# A minibinder against a YCII-related domain

Let's begin with a phenylalanine. It sits on a target loop just ahead of a β-strand, and side chains from several parts of the binder gather around it. The target is a YCII-related domain-containing protein from an unclassified Armatimonadota bacterium, and the binder has 75 residues. None of these binders has been made or tested, so every structure and every effect on binding is a prediction.

Here is the target: MTHGAWYSIFLPFRYNDGTPVEESKFAGVRRPLMERFGGMTEVGEPEGPVQGSWSGFGYTQTERMTIFAVFAEDINSARSFLEEQKLIWKSAQWFDQEVVFVTETPVEVL

And here is the starting binder: SIALEERLRLEQEPSLEGGIARLRVRIFDAETNELLNEVDIEVDPNRTETFKIPYTLRADGRDYSGKMPLRVSAN

Structure prediction before any mutation:
């Protein structure tokens, strides 16, 4: 039985100071993902209604996120690749974030 | 039987404030858009951790209960 996983990658539409992230940086995220995983799904609207909510977590304003979803059968390889990409994406030259969330949901292939 | 992975839709909303990473997870029935569960998770940004999110899906007059594994890396 072959197992794989879906990965969700969360990157903001705006820098920490509220200015919008350039489209060229999103293109720079899409390209390595497409090349490595053979495809991806992208969810989110950079110019859509403000999403999110005030919550008990101390989240004080709505933050819109782009979600990139990719599938991999080789989980160890995918984890290694995405850890390297997270270091790039979080850097000041890219999205300038303290953290970048990546989540993994396993899929059982019958 | 039902292919549960295809019947469940996951929404995730990460946040970071004051150095505290959090993830809100919502599980929906992908066919009806019914909210099946919502949890708020405090995430340690120094650890990669797997959470198991419970759900109950009601279909064809039956209940299908399980836990969705979700590995979170927020560093």

Our phenylalanine is the target's Phe101, surrounded by the binder's Pro14, Ala21, Val43, Val72 and Ala74. Beside it, the binder's fifth strand and tail run along the target, with Arg71, Ser73 and Asn75 making backbone hydrogen bonds to target Glu104, Val102 and Val100, respectively. From the first strand, binder Gln12 reaches target Ser8 and Thr103. Each mutant is built on the best design so far and compared with it.

1. We first assess Glu5Gln, and its predicted binding is stronger than that of the starting design. In the binder's opening loop, Glu5 grazes target Glu108; Gln5 instead brushes target Val107, and the pose shifts. Removing a negative charge near another glutamate plausibly eases repulsion, although contacts this light are thin evidence. We carry Gln5 forward.

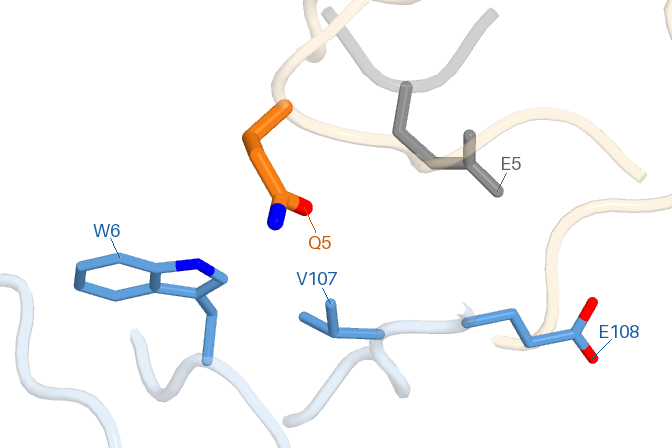
Glu5Gln near target Trp6, Val107 and Glu108, with the old side chain in gray, the new one in orange and target residues in blue. These views use one predicted model apiece and draw its polar contacts as dashes; only those that persist from model to model count as bonds in the text.

2. For binding to the target, Ala74Val is predicted to be very harmful. Ala74, in the binder's tail, rests against target Phe101, and with valine the binder has no reliable placement. A β-branched side chain may be too bulky here, between two residues whose backbones must bond to the target. Alanine stays.

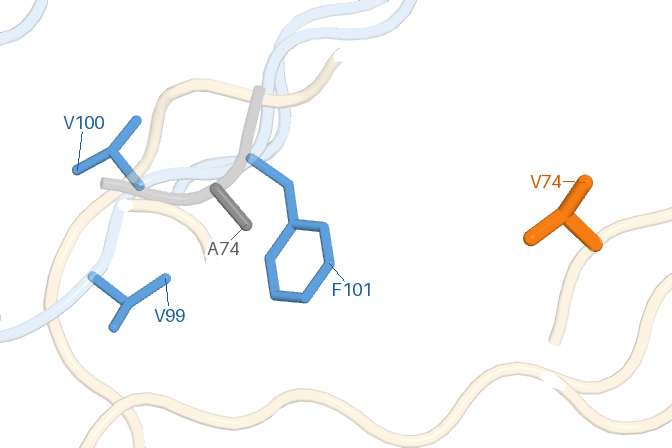
Ala74Val laid onto the earlier design's pose, with target Val99, Val100 and Phe101.

3. In the presence of Met68Gln, modelled binding appears greatly diminished. Met68, on the binder's fifth strand, only skims target Thr105, yet the mutant finds no convincing pose. So faint a contact does not explain the loss. Perhaps the strand needs a hydrophobic residue here to support its own structure. We keep methionine.

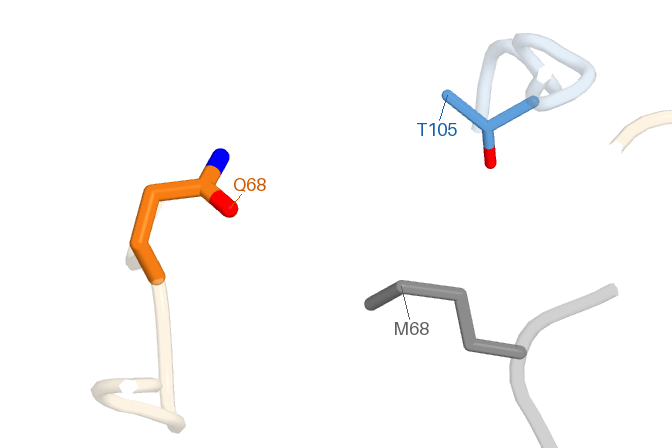
Ser-free position 68 in close-up: Met68Gln laid onto the earlier design's pose, with target Thr105.

4. Ser15Arg, in the binder's first strand, is predicted to be on par with the best design so far. Either side chain makes only glancing contact with target Phe101. The pose shifts, bringing binder Ile2 against target Leu110 and Arg9 against target Gly58, while binder Glu11 hydrogen-bonds to target Thr60. These additions bring no net benefit, so Ser15 remains.

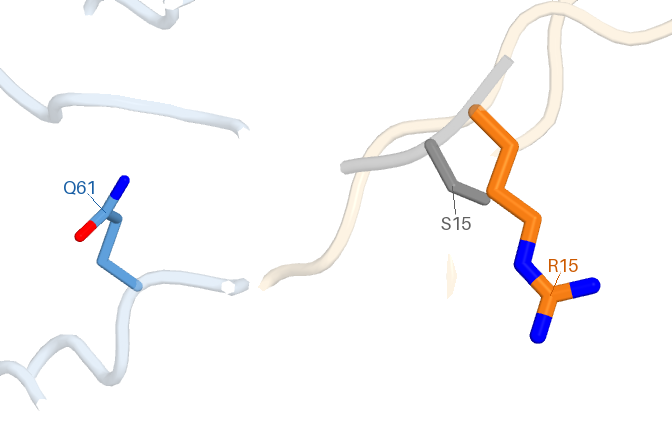
Ser15Arg beside target Gln61.

5. With Asn75Phe, predicted binding weakens sharply. Asn75 ends the binder, hydrogen-bonding to Lys86 on a target helix and pairing its backbone with target Val100. The mutant cannot be placed with confidence. A phenyl ring offers the lysine no hydrogen-bond acceptor, and its bulk may also unsettle the backbone pairing. We stay with asparagine.

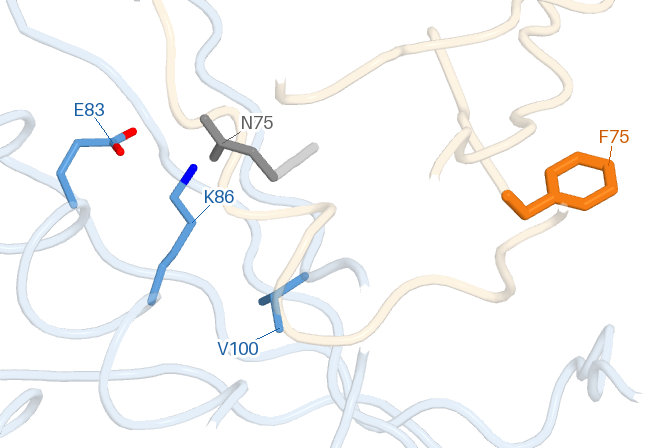
Asn75Phe laid onto the earlier design's pose, with target Glu83, Lys86 and Val100.

6. Next we assess Leu16Tyr, whose computed binding is stronger than that of the best design so far. Leu16, on the binder's first strand, only just reaches target Val99. Tyrosine lies against both Glu98 and Val99 in that target loop and hydrogen-bonds to Glu98. The pose shifts, and binder Glu11 meets target Thr60. A ring tipped with a hydroxyl seems well suited to this mix of nonpolar and acidic surface. Tyr16 joins Gln5.

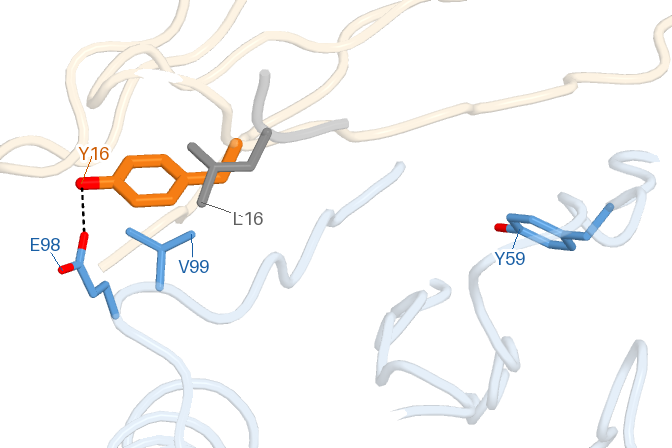
Leu16Tyr with target Tyr59, Glu98 and Val99.

7. For binding, Tyr16Arg is predicted to be severely harmful. Arginine replaces the hydrogen bond to target Glu98 with a salt bridge and still touches target Val99, but the packing against Glu98 is gone. A flexible, charged side chain gives up motion and water to form such a pair, which may not repay the loss of the ring. Tyrosine stays.

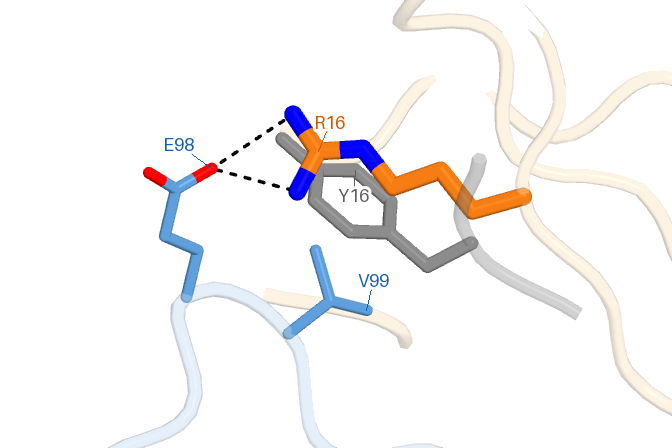
Tyr16Arg with target Glu98 and Val99.

8. In the presence of Ser1His + Glu6Ala + Met68Tyr + Ser73Asp, modelled binding appears much diminished. Beforehand, binder Ser1 and Glu6 lightly touch target Leu110 and Gly56, and binder Met68 leans on target Phe57. Binder Ser73 hydrogen-bonds to target Glu83 and Lys86 and pairs with the backbone of target Val102. Afterward, no dependable pose emerges. Aspartate beside the target's Glu83 is a natural suspect, but we cannot separate the mutations, and none is kept.

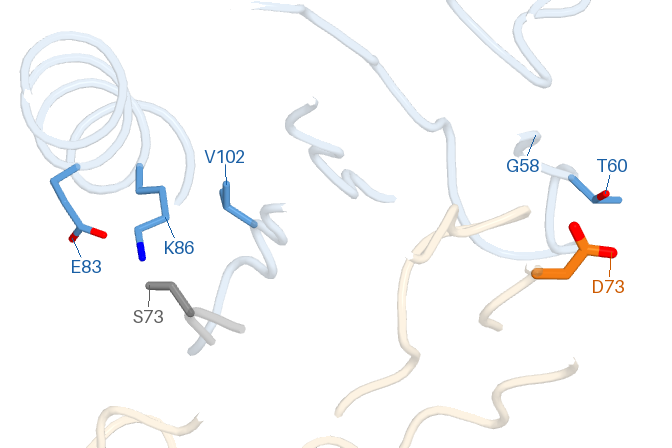
Ser73Asp laid onto the earlier design's pose, with target Gly58, Thr60, Glu83, Lys86 and Val102.

9. Tyr16Trp is predicted to give a poorer binder than the best design so far. Like tyrosine, tryptophan hydrogen-bonds to target Glu98 and lies against Glu98 and Val99, so the contacts alone do not account for the drop. The larger ring and differently placed donor may fit the loop less comfortably. We retain Tyr16.

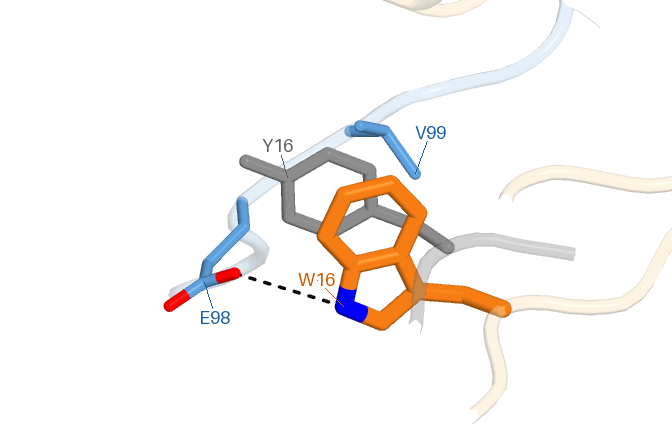
Tyr16Trp with target Glu98 and Val99.

10. With Ala3Asn + Glu13Ile + Leu23Met + Lys67Leu, predicted binding improves. In the binder's opening loop, Asn3 reaches target Leu110, where alanine had no lasting contact. On its second strand, Met23 settles against target Phe101, whereas leucine only grazed Phe101 and Thr103. Ile13 gives up the glutamate's contact with target Thr62, and binder position 67 engages the target with neither residue. A flexible methionine could well mold itself to the ring, but the credit belongs to the set. All four go forward.

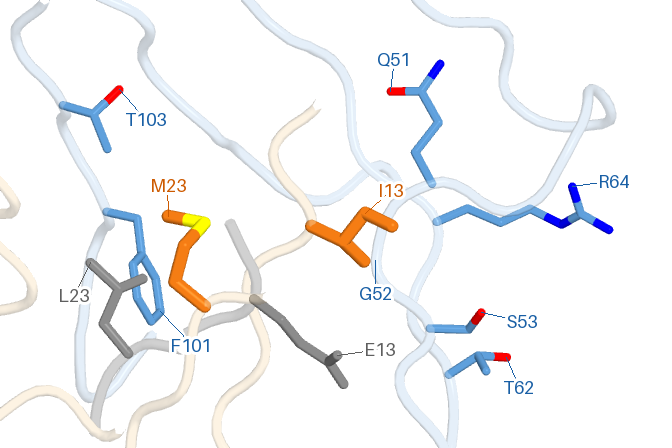
Glu13Ile and Leu23Met with target Gln51, Gly52, Ser53, Thr62, Arg64, Phe101 and Thr103.

11. Now we assess Ser1Asp + Ile13Glu + Ile41Leu + Thr48Val, and its computed binding is about level with the best design so far. Restoring binder Glu13 restores the contact with target Thr62. Binder positions 1, 41 and 48 have no persistent target contact before or after. Unless opposing effects cancel, this suggests that Ile13 contributes little. The design stays as it is.

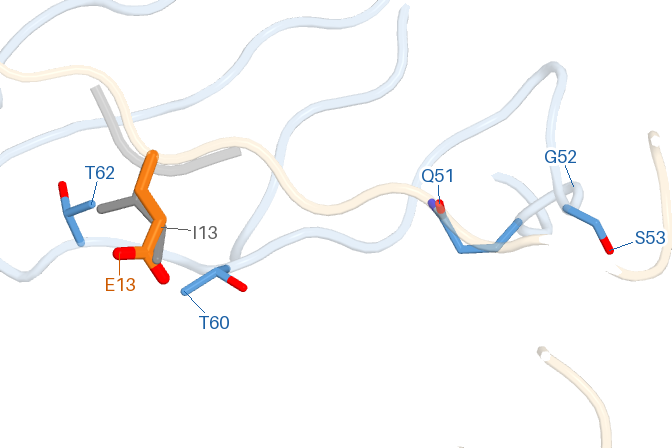
Ile13Glu with target Gln51, Gly52, Ser53, Thr60 and Thr62.

12. For binding, Gln5Lys + Glu17Ser + Arg22Tyr + Arg71Val is predicted to be harmful. By now binder Gln5 lies against target Val107 and Glu108 and hydrogen-bonds to the Glu108 backbone; lysine merely brushes them. Binder Ser17 loses light contacts with target Thr60 and Gln61, and Tyr22 trades the arginine's packing against target Trp54 for a slight touch of Phe101. Binder Val71 keeps its backbone bond and packing with target Glu104 but leaves target Arg79. That removes a close pair of positive charges, yet any relief seems outweighed by the lost contacts. We keep none of these.

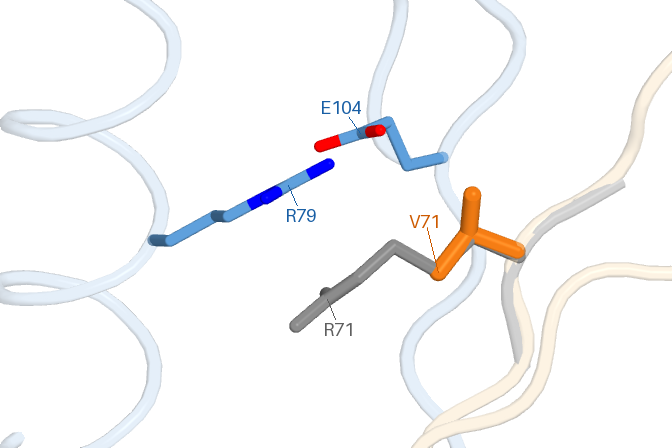
Arg71Val with target Arg79 and Glu104.

13. In the presence of Tyr16Arg, this time on the updated design, modelled binding appears greatly diminished. The salt bridge to target Glu98 forms again, but tyrosine's packing against both Glu98 and Val99 disappears. A new backbone hydrogen bond from binder Pro69 to target Thr105 does not compensate. On two backgrounds, then, charge appears to be a poor substitute for the ring's fit, and Tyr16 stays.

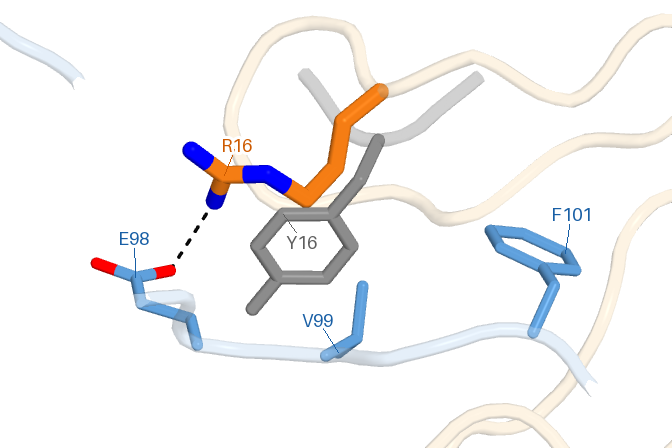
Tyr16Arg with target Glu98, Val99 and Phe101.

14. Ser1His + Ile13Glu + Leu57Met + Met68Tyr is predicted to be on par with the best design so far. Binder positions 1, 13 and 57 hold no steady contact either way, while Tyr68 meets target Thr105, which methionine no longer reaches. As the pose shifts, the backbone of binder Pro69 bonds to Thr105, and binder Gln12 loses its hydrogen bond to target Ser8. Tolerance of His1 and Tyr68 here points toward Glu6Ala or Ser73Asp in mutant 8, though the background differs. Nothing is carried forward.

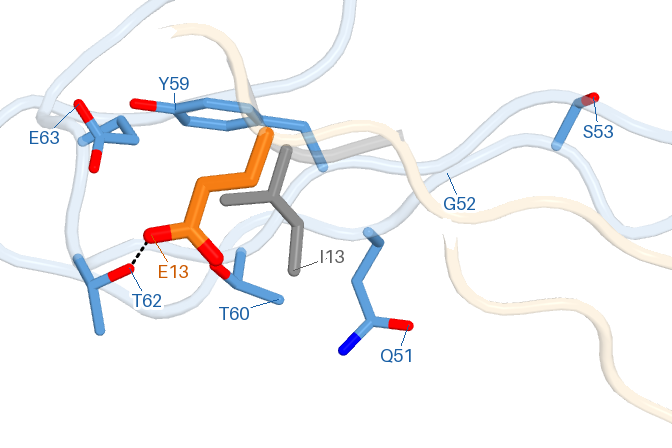
Ile13Glu with target Gln51, Gly52, Ser53, Tyr59, Thr60, Thr62 and Glu63.

15. With Gln12Ile, predicted binding weakens greatly. On the binder's first strand, Gln12 hydrogen-bonds to target Ser8 and Thr103 while resting against Phe10 and Thr103. Isoleucine preserves the packing but cannot make those bonds, and binder Val72 also loses touch with target Phe101. The target's hydroxyls apparently need a polar partner, which nonpolar contact alone cannot replace. Glutamine stays.

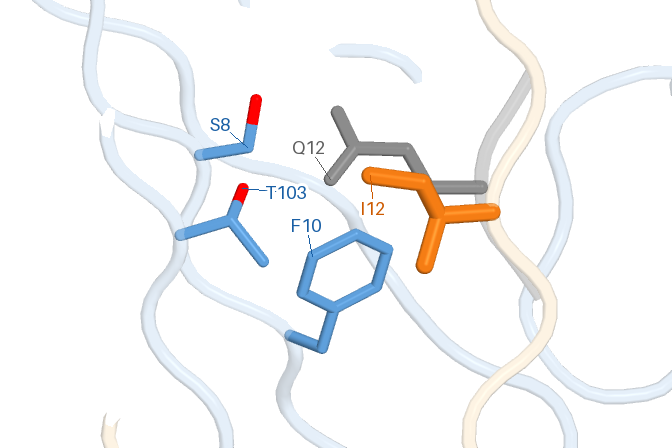
Gln12Ile with target Ser8, Phe10 and Thr103.

16. We turn to Leu70Tyr, whose computed binding is weaker than that of the best design so far. Leu70, on the binder's fifth strand, sits against target Thr103, and tyrosine extends that contact to Thr105. Elsewhere, binder Met23 gains target Phe10, Ala74 gains Val99, and Ser73 gains a bond to the Val102 backbone. But binder Gln5, Gln12 and Val72 lose their packing against target Glu108, Thr103 and Phe101, respectively. The larger ring seems to disturb an established fit, so we keep leucine.

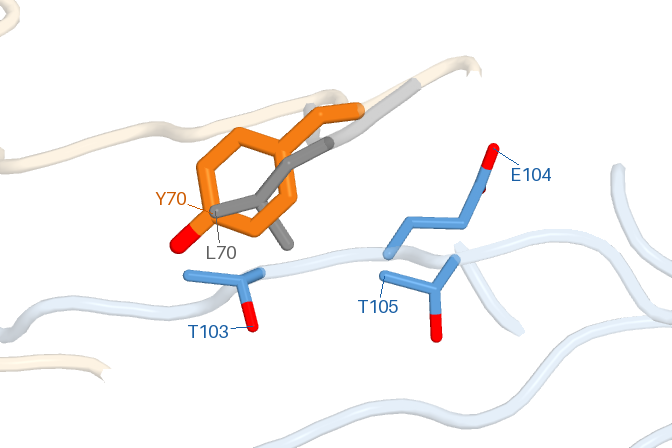
Leu70Tyr with target Thr103, Glu104 and Thr105.

17. For binding, Leu10Val + Ala21Lys + Ser73Met + Asn75Leu is predicted to be very harmful. Binder Val10 meets target Phe57, where leucine skimmed Thr105, and binder position 21 moves from target Phe101 to Val99. Binder Met73 keeps its backbone pairing and spreads over target Tyr7, Arg79, Leu82, Glu83 and Val102, but loses the hydrogen bonds to Glu83 and Lys86. Binder Leu75 gives up target Lys86 and Val100 for packing against Val99 and Phe101 and a backbone bond to Lys90. Binder Tyr16 gains target Phe101 but leaves Glu98, and Gln5 loses its bond to target Glu108. The new contacts, including a backbone bond from binder Ala74 to target Lys86, apparently cannot replace the polar ones. No single mutation can be blamed, and the set is dropped.

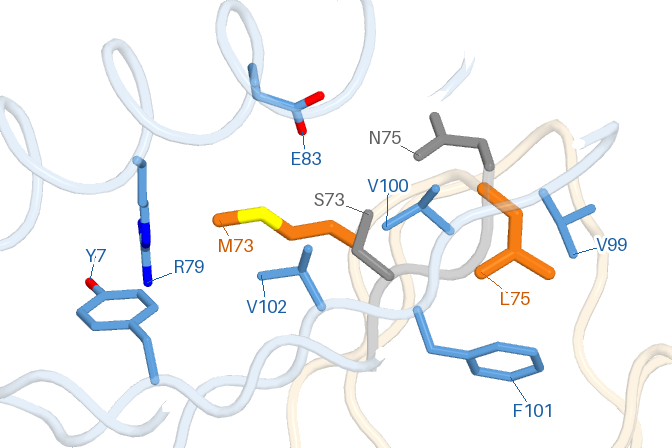
Ser73Met and Asn75Leu with target Tyr7, Arg79, Glu83, Val99, Val100, Phe101 and Val102.

18. In the presence of Tyr16Lys + Glu17Leu + Arg24Gln + Met68Tyr, modelled binding appears diminished. Binder Lys16 forms a salt bridge with target Glu98 but lacks tyrosine's packing. Binder Leu17 leaves target Thr60 and Gln61, and Gln24 leaves target Trp54. Binder Tyr68 grazes target Thr105, which also bonds to the backbone of binder Pro69. Meanwhile, binder Gln12 loses its bond to target Ser8, and Val72 parts from target Phe101. The result echoes Tyr16Arg, although lysine is not tested alone. We keep the existing design.

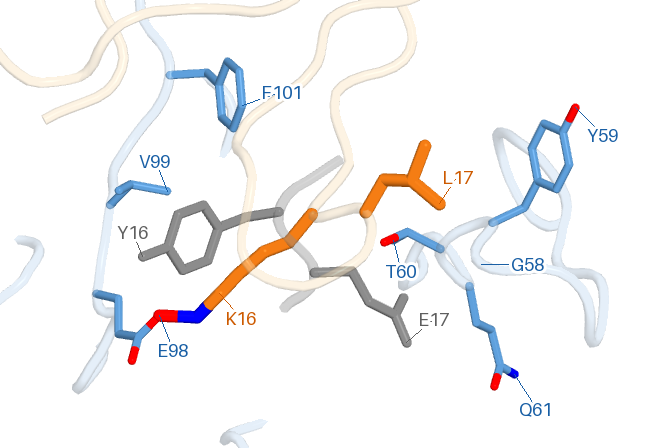
Glu17Leu and Tyr16Lys with target Gly58, Tyr59, Thr60, Gln61, Glu98, Val99 and Phe101.

19. Leu70Ala is predicted to give a far poorer binder than the best design so far. Alanine gives up the packing against target Thr103 and only brushes target Glu104. The losses spread: binder Gln12 and Ser73 lose hydrogen bonds to target Ser8 and Glu83, and binder Val72 leaves target Phe101. Since tyrosine also fares worse, leucine seems to be the size that seats this strand, and it stays.

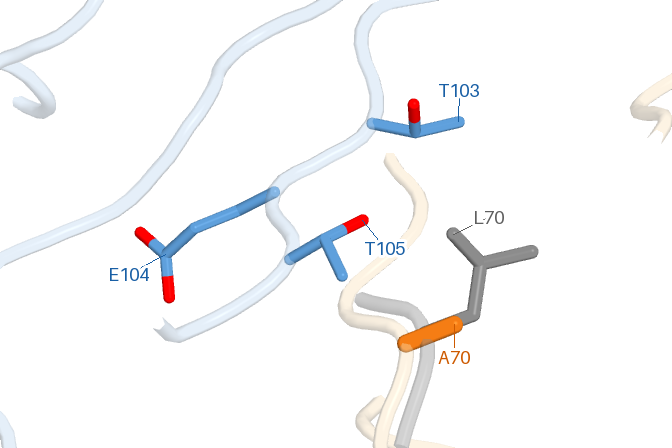
Leu70Ala with target Thr103, Glu104 and Thr105.

The best design overall is mutant 10, which carries Ala3Asn + Glu5Gln + Glu13Ile + Leu16Tyr + Leu23Met + Lys67Leu. Its interface is modelled with confidence, and it is predicted to bind far better than the starting design.

Here is its sequence: SINLQERLRLEQIPSYEGGIARMRVRIFDAETNELLNEVDIEVDPNRTETFKIPYTLRADGRDYSGLMPLRVSAN

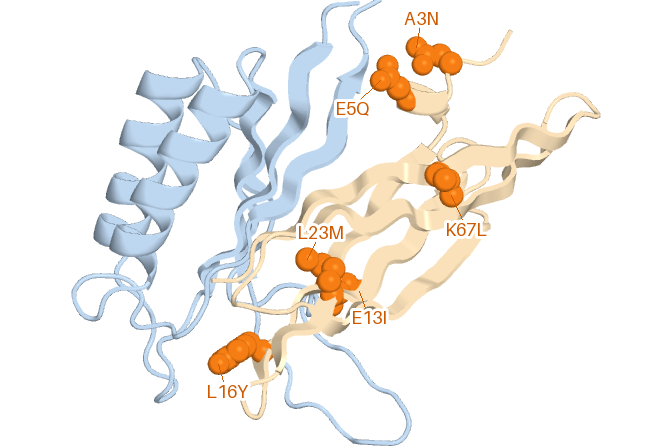
The whole final complex, with the target in pale blue, the binder in pale orange and the side chains that differ from the start as orange spheres.

So what does this target want? The predictions favor a binder that pairs its backbone with target Val100, Val102 and Glu104 and surrounds Phe101 with small or medium nonpolar side chains, here Pro14, Ala21, Met23, Val72 and Ala74. Along that pairing stretch of the binder, they favor leucine at 70, alanine at 74 and compact, neutral hydrogen-bonding residues facing the target's Glu83 and Lys86. The evidence for Asn75 is direct, while that for Ser73 comes only from combined mutations.

Elsewhere on the binder, they favor glutamine at 12 for the target's hydroxyls, tyrosine at 16 for target Glu98 and Val99, and glutamine over glutamate at 5, near target Glu108. Binder Arg22 and Arg24 lie against target Trp54, though neither is tested alone. Positions 1, 13 and 15 appear tolerant.

The predictions argue against added bulk at binder positions 70, 74 and 75, a cavity at 70, glutamine at 68, a nonpolar residue at 12, and trading the tyrosine at 16 for a positive charge or a larger ring. At this site, they favor side chains that fit while leaving the neighboring contacts intact.